Q: The target is Dictyostelium discoideum vacuolar protein-sorting-associated protein 25 (Vps25): MSNQVFQFPPYYHKEPFFTIQPILNTRKKQFQMWQDLILQYCRYYKIYELDINESIKSNSVLFNNEKINRKLSREALKSIIDDIIENGFAEWVDKEKEKEKEKDKDNNNNNRVLIMWRKPDEWASLIYKWVADCGLLNTVLTVWEIQNGDDSKKQEFHQLNTTILMKSLKVLEKQSKCQTFSQDENVGVKFFSI

The starting antibody Fv, numbered sequentially along each chain (H: heavy, L: light), is: VH: QVQLQESGPGLVKPSETLSLTCTVSGGSISEYVWTWIRQPPGKGLEWIGYIFHKGTTEYNPSLKSRATISVDTSKNQFSLKLSSVTAADTAVYYCAREEVYKNPYTMSDAFDIWGQGTLVTVSS VL: AIQMTQSPSSLSASVGDRVTITCRASQGIRNGLGWYQQKPGKAPKLLIYAASSLQSGVPSRFAGRGSGTDFTLTISSLQPEDFATYYCLQDYNYPWTFGQGTKVEIK

Backbone model:
Amino acid sequence: MSNQVFQFPPYYHKEPFFTIQPILNTRKKQFQMWQDLILQYCRYYKIYELDINESIKSNSVLFNNEKINRKLSREALKSIIDDIIENGFAEWVDKEKEKEKEKDKDNNNNNRVLIMWRKPDEWASLIYKWVADCGLLNTVLTVWEIQNGDDSKKQEFHQLNTTILMKSLKVLEKQSKCQTFSQDENVGVKFFSI
Amino acid sequence: QVQLQESGPGLVKPSETLSLTCTVSGGSISEYVWTWIRQPPGKGLEWIGYIFHKGTTEYNPSLKSRATISVDTSKNQFSLKLSSVTAADTAVYYCAREEVYKNPYTMSDAFDIWGQGTLVTVSS
Amino acid sequence: AIQMTQSPSSLSASVGDRVTITCRASQGIRNGLGWYQQKPGKAPKLLIYAASSLQSGVPSRFAGRGSGTDFTLTISSLQPEDFATYYCLQDYNYPWTFGQGTKVEIK
């Protein structure tokens, strides 16, 4: 992991990839290529959130190709993110308190985006299968144990973003496959046989 | 250098499924747009649809309910299935490649490489 | 769907003539237009992409012009091998649509 570097696709080295294309069919393909790149990059480094302003300010290599001297503008990045959200692979991390705390950084309300390179229903299936395979149905687990426990260390959901984990547990609740509950400052989950 | 070759039955009965395969040689099928286009004898060209980027497809609305395009990257092939054919589906069928980036500075949707075409006749 | 209308539907010309074919789109398509040549019994061949960009290996006697709704293909000095049917294609928006073709006959 630490000795490996994400391999960018050939189209990342094409100058027009970094400029929103005026031809609608071309733009649709451009946006699909950006979505795939962003999701693959975030999956590779296990990134669950992007900060648009920080990505631009830091010249993140995802959006800034120094070799060809091209980077996404903030407007282009925002348009690409909006498309990813529309396709169901991202959403704004958007609370009024967090928006007000970030007003000093350009007075932008939509800046942090949750990246769901695997959707909550897919995570839900992985978690439920693991619980069943480990003989843990009809027992209580904490959310921390699922996310950080030694028994989940080899699972892809190990160290999963808490917001995505809770969304995944909600999918299972709607299927009557689990129930969450709070006790003190902890969240517990009981998984059911069905 | 890159070459496309259509293959499949030249005769299909009405109401059956037309099935064609395009074999790509001299290049990788990845990261290009793979397209089917047809031409009825003595008539103009009609875009059928494409497959792109691990299976994203788009179809001509006139054919969407009947057409399926798929890719098999292990065989470097993509395919067209067109169900419930009639005599109106008689045509020369071409596979074509769209190279989205014509050069490092130009992004364009153009069909730069075509197969030779294969005539499919729908006849009872 | 965006309709593409070519004119003329056919023409006859002598070797050495300047030939102009027009293509009109039913709505604005910016420069999202290509020109293709098709000889009898052969697959189409890309000549011009993005309205005016010459495809590699295509002779410089072929030139494309236009933007928006009105486009032309010009052959500056017609050669015997230019006997073919020419098609425009809009690639601005789905579905991609071709013009009906212009048959160029050599006298």

A: All structures and binding effects here are computed predictions, not measurements.

Q: The first trial combines H:F52M, L:Y92N and L:N93Y. H:Phe52 rests against target Lys29, Gln32 and Met33, L:Tyr92 against Ile23 and Leu24, and L:Asn93 against Leu24. Is binding better afterward, or not?

A: It's predicted to be worse. No reliable pose emerges, so contacts can't explain why.

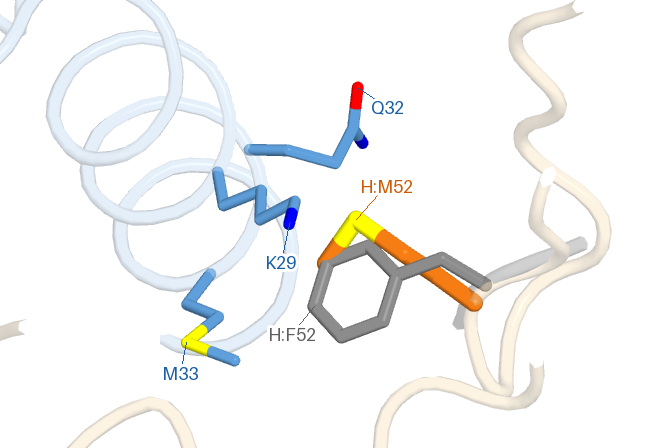
H:F52M, with the old side chain gray, the new one orange, and target Lys29, Gln32 and Met33 blue. Throughout, dashed lines are the polar contacts of just the one model drawn; the description keeps to bonds found in a majority of the models.

Q: H:Val100 grazes target Lys29. Would H:V100Q make the binder better?

A: Probably not; it looks worse. The pose is uncertain, but this position may prefer a nonpolar side chain to an amide.

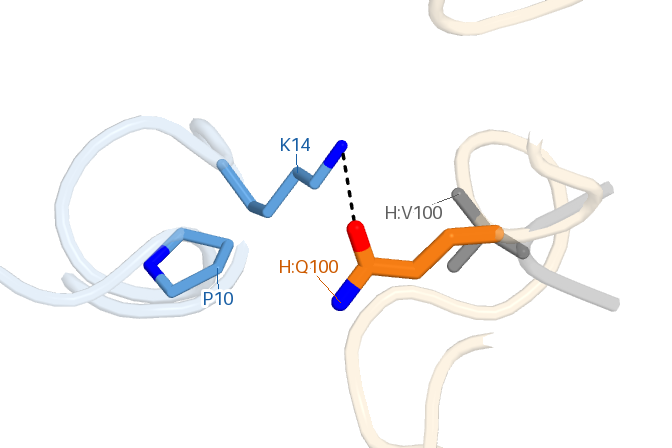
H:V100Q near target Pro10 and Lys14, with the old binder overlaid on the new pose.

Q: H:F52D, L:D91I and L:Y92Q replace the same two aromatics, plus L:Asp91, whose backbone hydrogen-bonds to target Asn25. Is this variant a stronger binder?

A: No, it's predicted to be weaker, with no dependable pose. Losing aromatic packing may be the cost again.

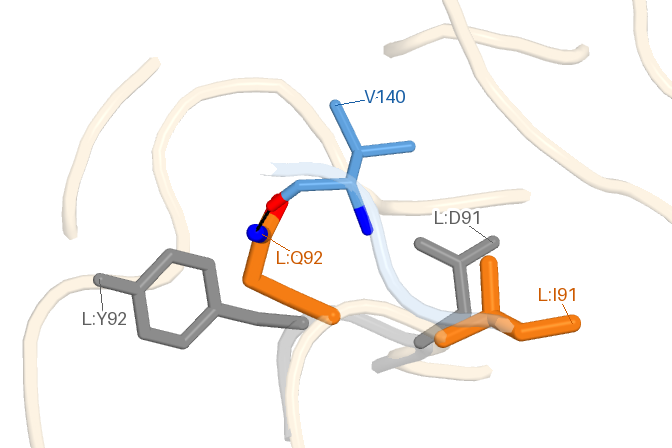
L:Y92Q and L:D91I with target Val140, the old binder overlaid on the new pose.

Q: Suppose H:E31W, H:F52Y and H:T56E are introduced. H:Glu31 lies against target Pro10 and Tyr11, H:Phe52 has its original contacts, and H:Thr56 brushes Gln32. What happens to binding?

A: It's predicted to improve greatly, and this becomes the baseline. The pose shifts, and H:Trp31 spreads over target Phe6, Pro9, Pro10, Tyr11, Asp36, Leu37 and Gln40. H:Tyr52 hydrogen-bonds to Tyr11 and Asp36, while H:Glu56 forms a salt bridge with Lys28. The broad indole plausibly suits that largely nonpolar patch, and the added hydroxyl its polar edge, though no mutation can take sole credit.

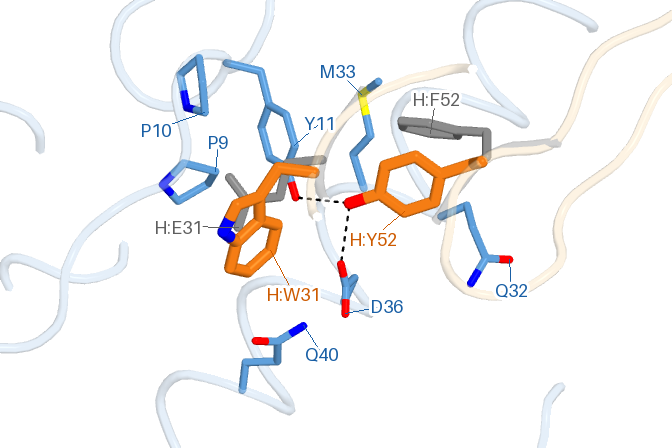
H:E31W and H:F52Y near target Pro10, Tyr11 and Asp36, with the old binder overlaid on the new pose.

Q: H:Glu98 pairs with target Lys29, H:Asn103 has no stable contact, and H:Tyr105 skims Pro16. Which direction does binding move with H:E98Q, H:N103D and H:Y105I?

A: Downward, in the prediction. All three new residues make only glancing contact. Neutral H:Gln98 loses the salt bridge, a likely contributor.

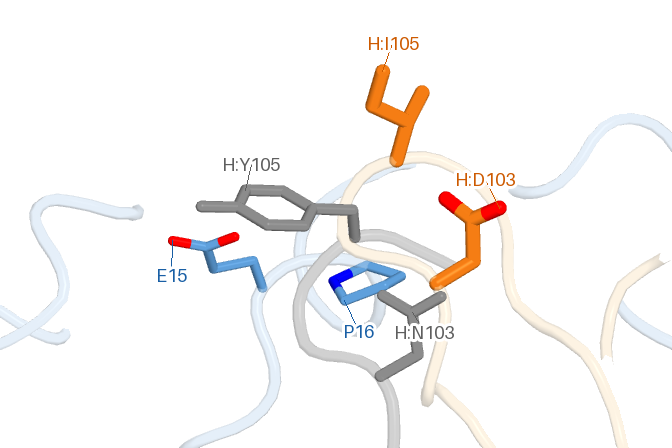
H:Y105I and H:N103D near target Glu15 and Pro16.

Q: H:His53 hydrogen-bonds to target Asp36, L:Tyr92 leans on Ile23, and L:Asn93 hydrogen-bonds to Asn25. Are H:H53Y, L:Y92V and L:N93M likely to make the binder stickier?

A: No, predicted binding is about unchanged, so the baseline stays. H:Tyr53 hydrogen-bonds to both Asp36 and Gln40, and L:Val92 still meets Ile23, but L:Met93 loses the Asn25 bond. Gain and loss may cancel.

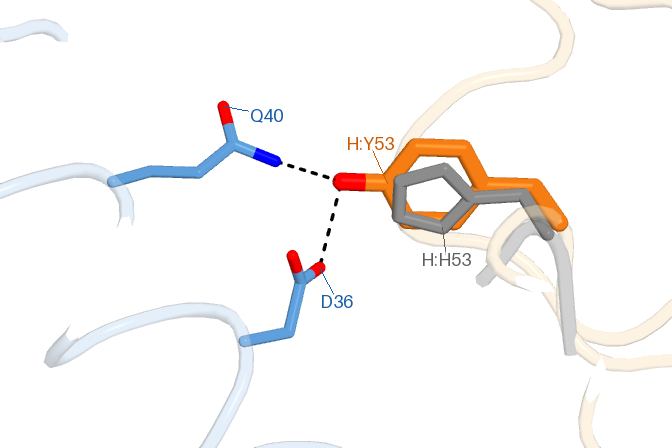
H:H53Y near target Asp36 and Gln40.

Q: H:H53Y and H:N103W replace that Asp36-bonded histidine and an asparagine with no steady partner. Is binding better, or not?

A: Not better; it's modelled as about the same, and neither is kept. H:Tyr53 again reaches target Gln40, while H:Trp103 only brushes Pro16. Losses elsewhere, including H:Trp31's contact with Leu37, may offset the extra bond.

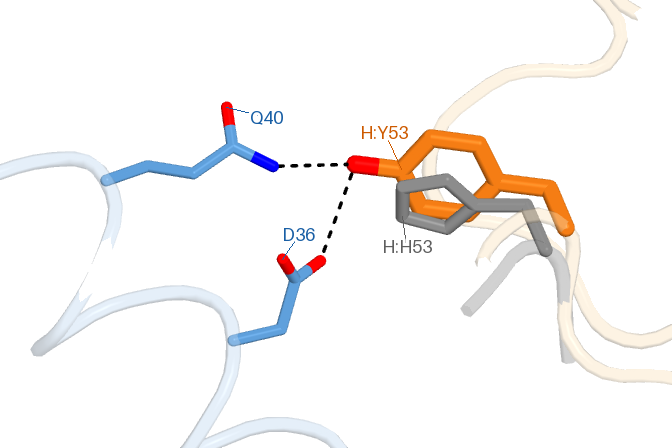
H:H53Y beside target Asp36 and Gln40.

Q: H:Val33 grazes target Lys29 and Met33, and H:Thr106 grazes Pro16. Would H:V33Y and H:T106G, with H:H53Y at the Asp36 contact, make the binder better?

A: Probably, yes, and all three join the baseline. H:Tyr33 presses against Lys29 and Met33 and hydrogen-bonds to Gln32, H:Tyr53 bonds to Asp36 and Gln40, and H:Gly106 stays peripheral. Since the earlier H:H53Y variants are flat, a reasonable guess is that H:Tyr33 helps by filling space valine cannot reach.

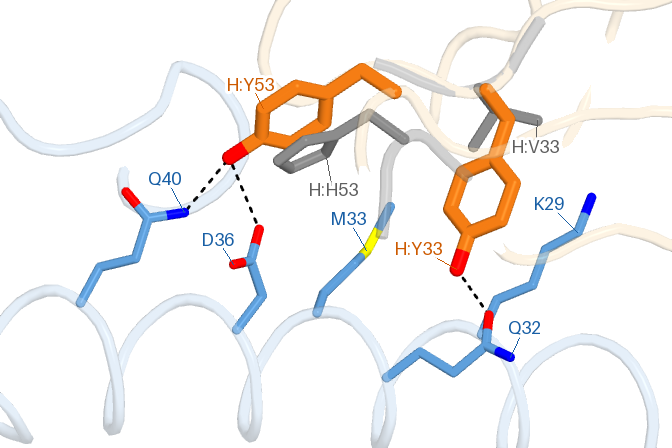
H:V33Y and H:H53Y near target Lys29, Gln32, Met33, Asp36 and Gln40.

Q: H:Trp31 covers the patch around target Pro10, and L:Asp91 now hardly meets Asn25. Is the variant with H:W31H and L:D91L a stronger binder?

A: No, it's predicted to be far weaker. There is no trustworthy pose to inspect. Histidine may be too small and polar for that patch, though L:D91L could also contribute.

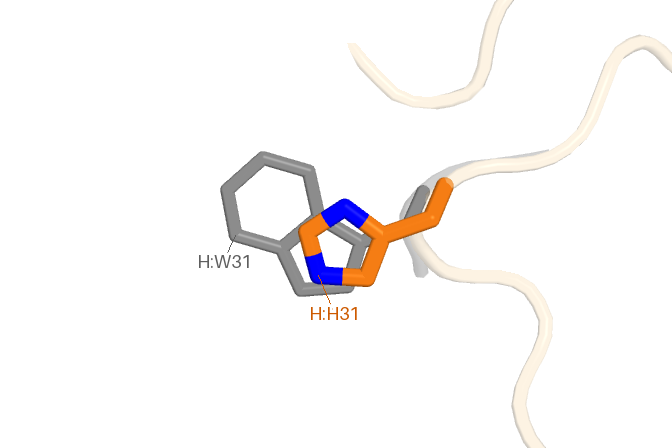
H:W31H, with the old binder overlaid on the new pose and no target residue close enough to draw.

Q: Suppose H:Y33V, H:Y52E and H:Y53H replace the tyrosines that hydrogen-bond to target Tyr11, Gln32, Asp36 and Gln40. What happens to binding?

A: It's expected to weaken sharply, and the pose becomes uncertain. Much aromatic surface disappears, and H:Glu52 might be repelled by the like charge of Asp36.

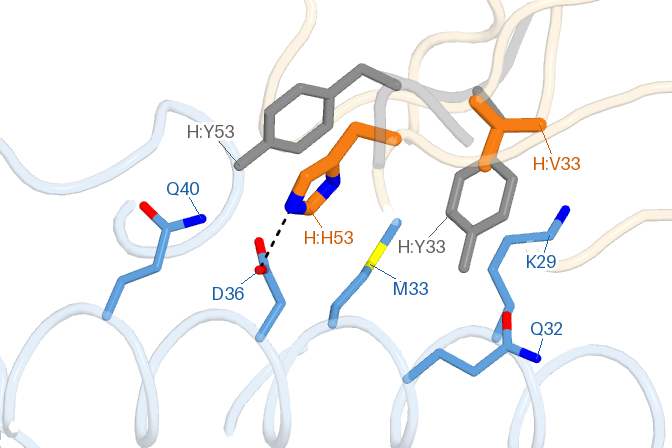
H:Y53H and H:Y33V with target Lys29, Gln32, Met33, Asp36 and Gln40.

Q: H:Tyr52 bonds to target Tyr11 and Asp36, while H:Val100 skims Lys14 and Met33. Which direction does binding move with H:Y52N and H:V100A?

A: Steeply downward, as computed. H:Asn52 makes no lasting contact, whereas H:Ala100 keeps valine's faint ones. That points toward the lost tyrosine: asparagine can hydrogen-bond, but is probably too short here.

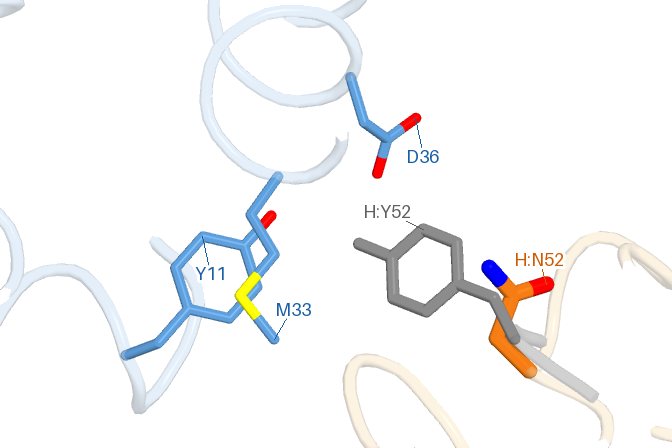
H:Y52N near target Tyr11, Met33 and Asp36.

Q: H:Val100 has just those faint contacts, and L:Gly32 has no steady ones. Are H:V100I and L:G32Y likely to make the binder stickier?

A: Yes, predicted to be much stickier, and both enter the baseline. H:Ile100 nestles against target Lys14 and Met33, with a backbone hydrogen bond to Lys14, and L:Tyr32 settles on Ile23. Both plausibly fill gaps with nonpolar surface, but their shares can't be separated.

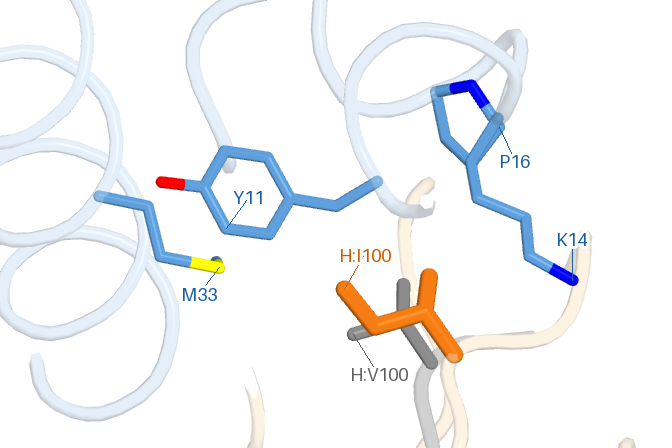
H:V100I near target Tyr11, Lys14, Pro16 and Met33.

Q: H:Ile100 holds those contacts, and H:Met107 lies among target Pro16, Gln21, Thr26 and Gln30. Is the variant with H:I100Y and H:M107N a stronger binder?

A: No, it's modelled as weaker. H:Tyr100 meets Tyr11 and Met33 but gives up Lys14, and H:Asn107 has no stable contact. A short amide probably can't replace methionine's long, flexible, nonpolar chain.

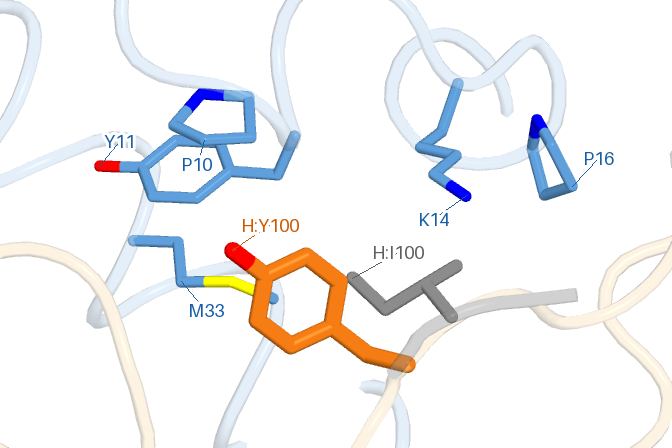
H:I100Y near target Tyr11, Lys14 and Met33.

Q: H:Tyr53 hydrogen-bonds to target Asp36 and Gln40. Suppose H:Y53N is introduced alone. What happens to binding?

A: It's predicted to weaken. H:Asn53 loses both bonds and scarcely reaches Asp36, suggesting that this position needs length as well as polarity.

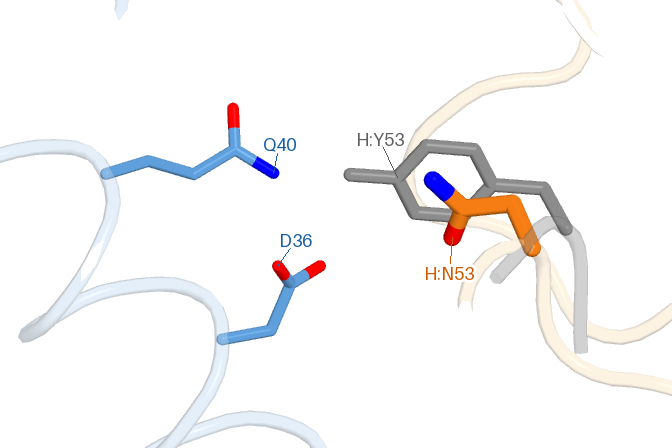
H:Y53N near target Asp36 and Gln40.

Q: Which design comes out best overall?

A: The one carrying H:E31W, H:V33Y, H:F52Y, H:H53Y, H:T56E, H:V100I, H:T106G and L:G32Y. Its interface is confidently modelled, and it's predicted to bind far better than the start: VH: QVQLQESGPGLVKPSETLSLTCTVSGGSISWYYWTWIRQPPGKGLEWIGYIYYKGETEYNPSLKSRATISVDTSKNQFSLKLSSVTAADTAVYYCAREEIYKNPYGMSDAFDIWGQGTLVTVSS VL: AIQMTQSPSSLSASVGDRVTITCRASQGIRNYLGWYQQKPGKAPKLLIYAASSLQSGVPSRFAGRGSGTDFTLTISSLQPEDFATYYCLQDYNYPWTFGQGTKVEIK

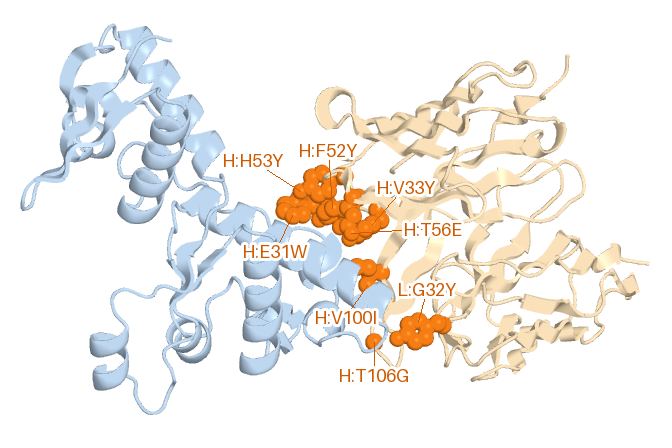
The final complex, with the target pale blue, the binder pale orange, and side chains that differ from the start as orange spheres.

Q: What does this target want from a binder?

A: The predictions favor large aromatics: H:Trp31 over target Pro9, Pro10 and Tyr11, H:Tyr33 against Lys29 and Met33, and H:Tyr52 and H:Tyr53 hydrogen-bonding to Asp36. Around them, they favor nonpolar packing from H:Ile100, H:Met107 and L:Tyr32, with acidic H:Glu98 and H:Asp109 facing Lys29. They disfavor glutamine at H:100 and asparagine at H:53. On the less direct evidence of combined mutations, they also argue against shrinking H:Trp31 or H:Met107, removing the ring at H:52, or neutralizing H:Glu98.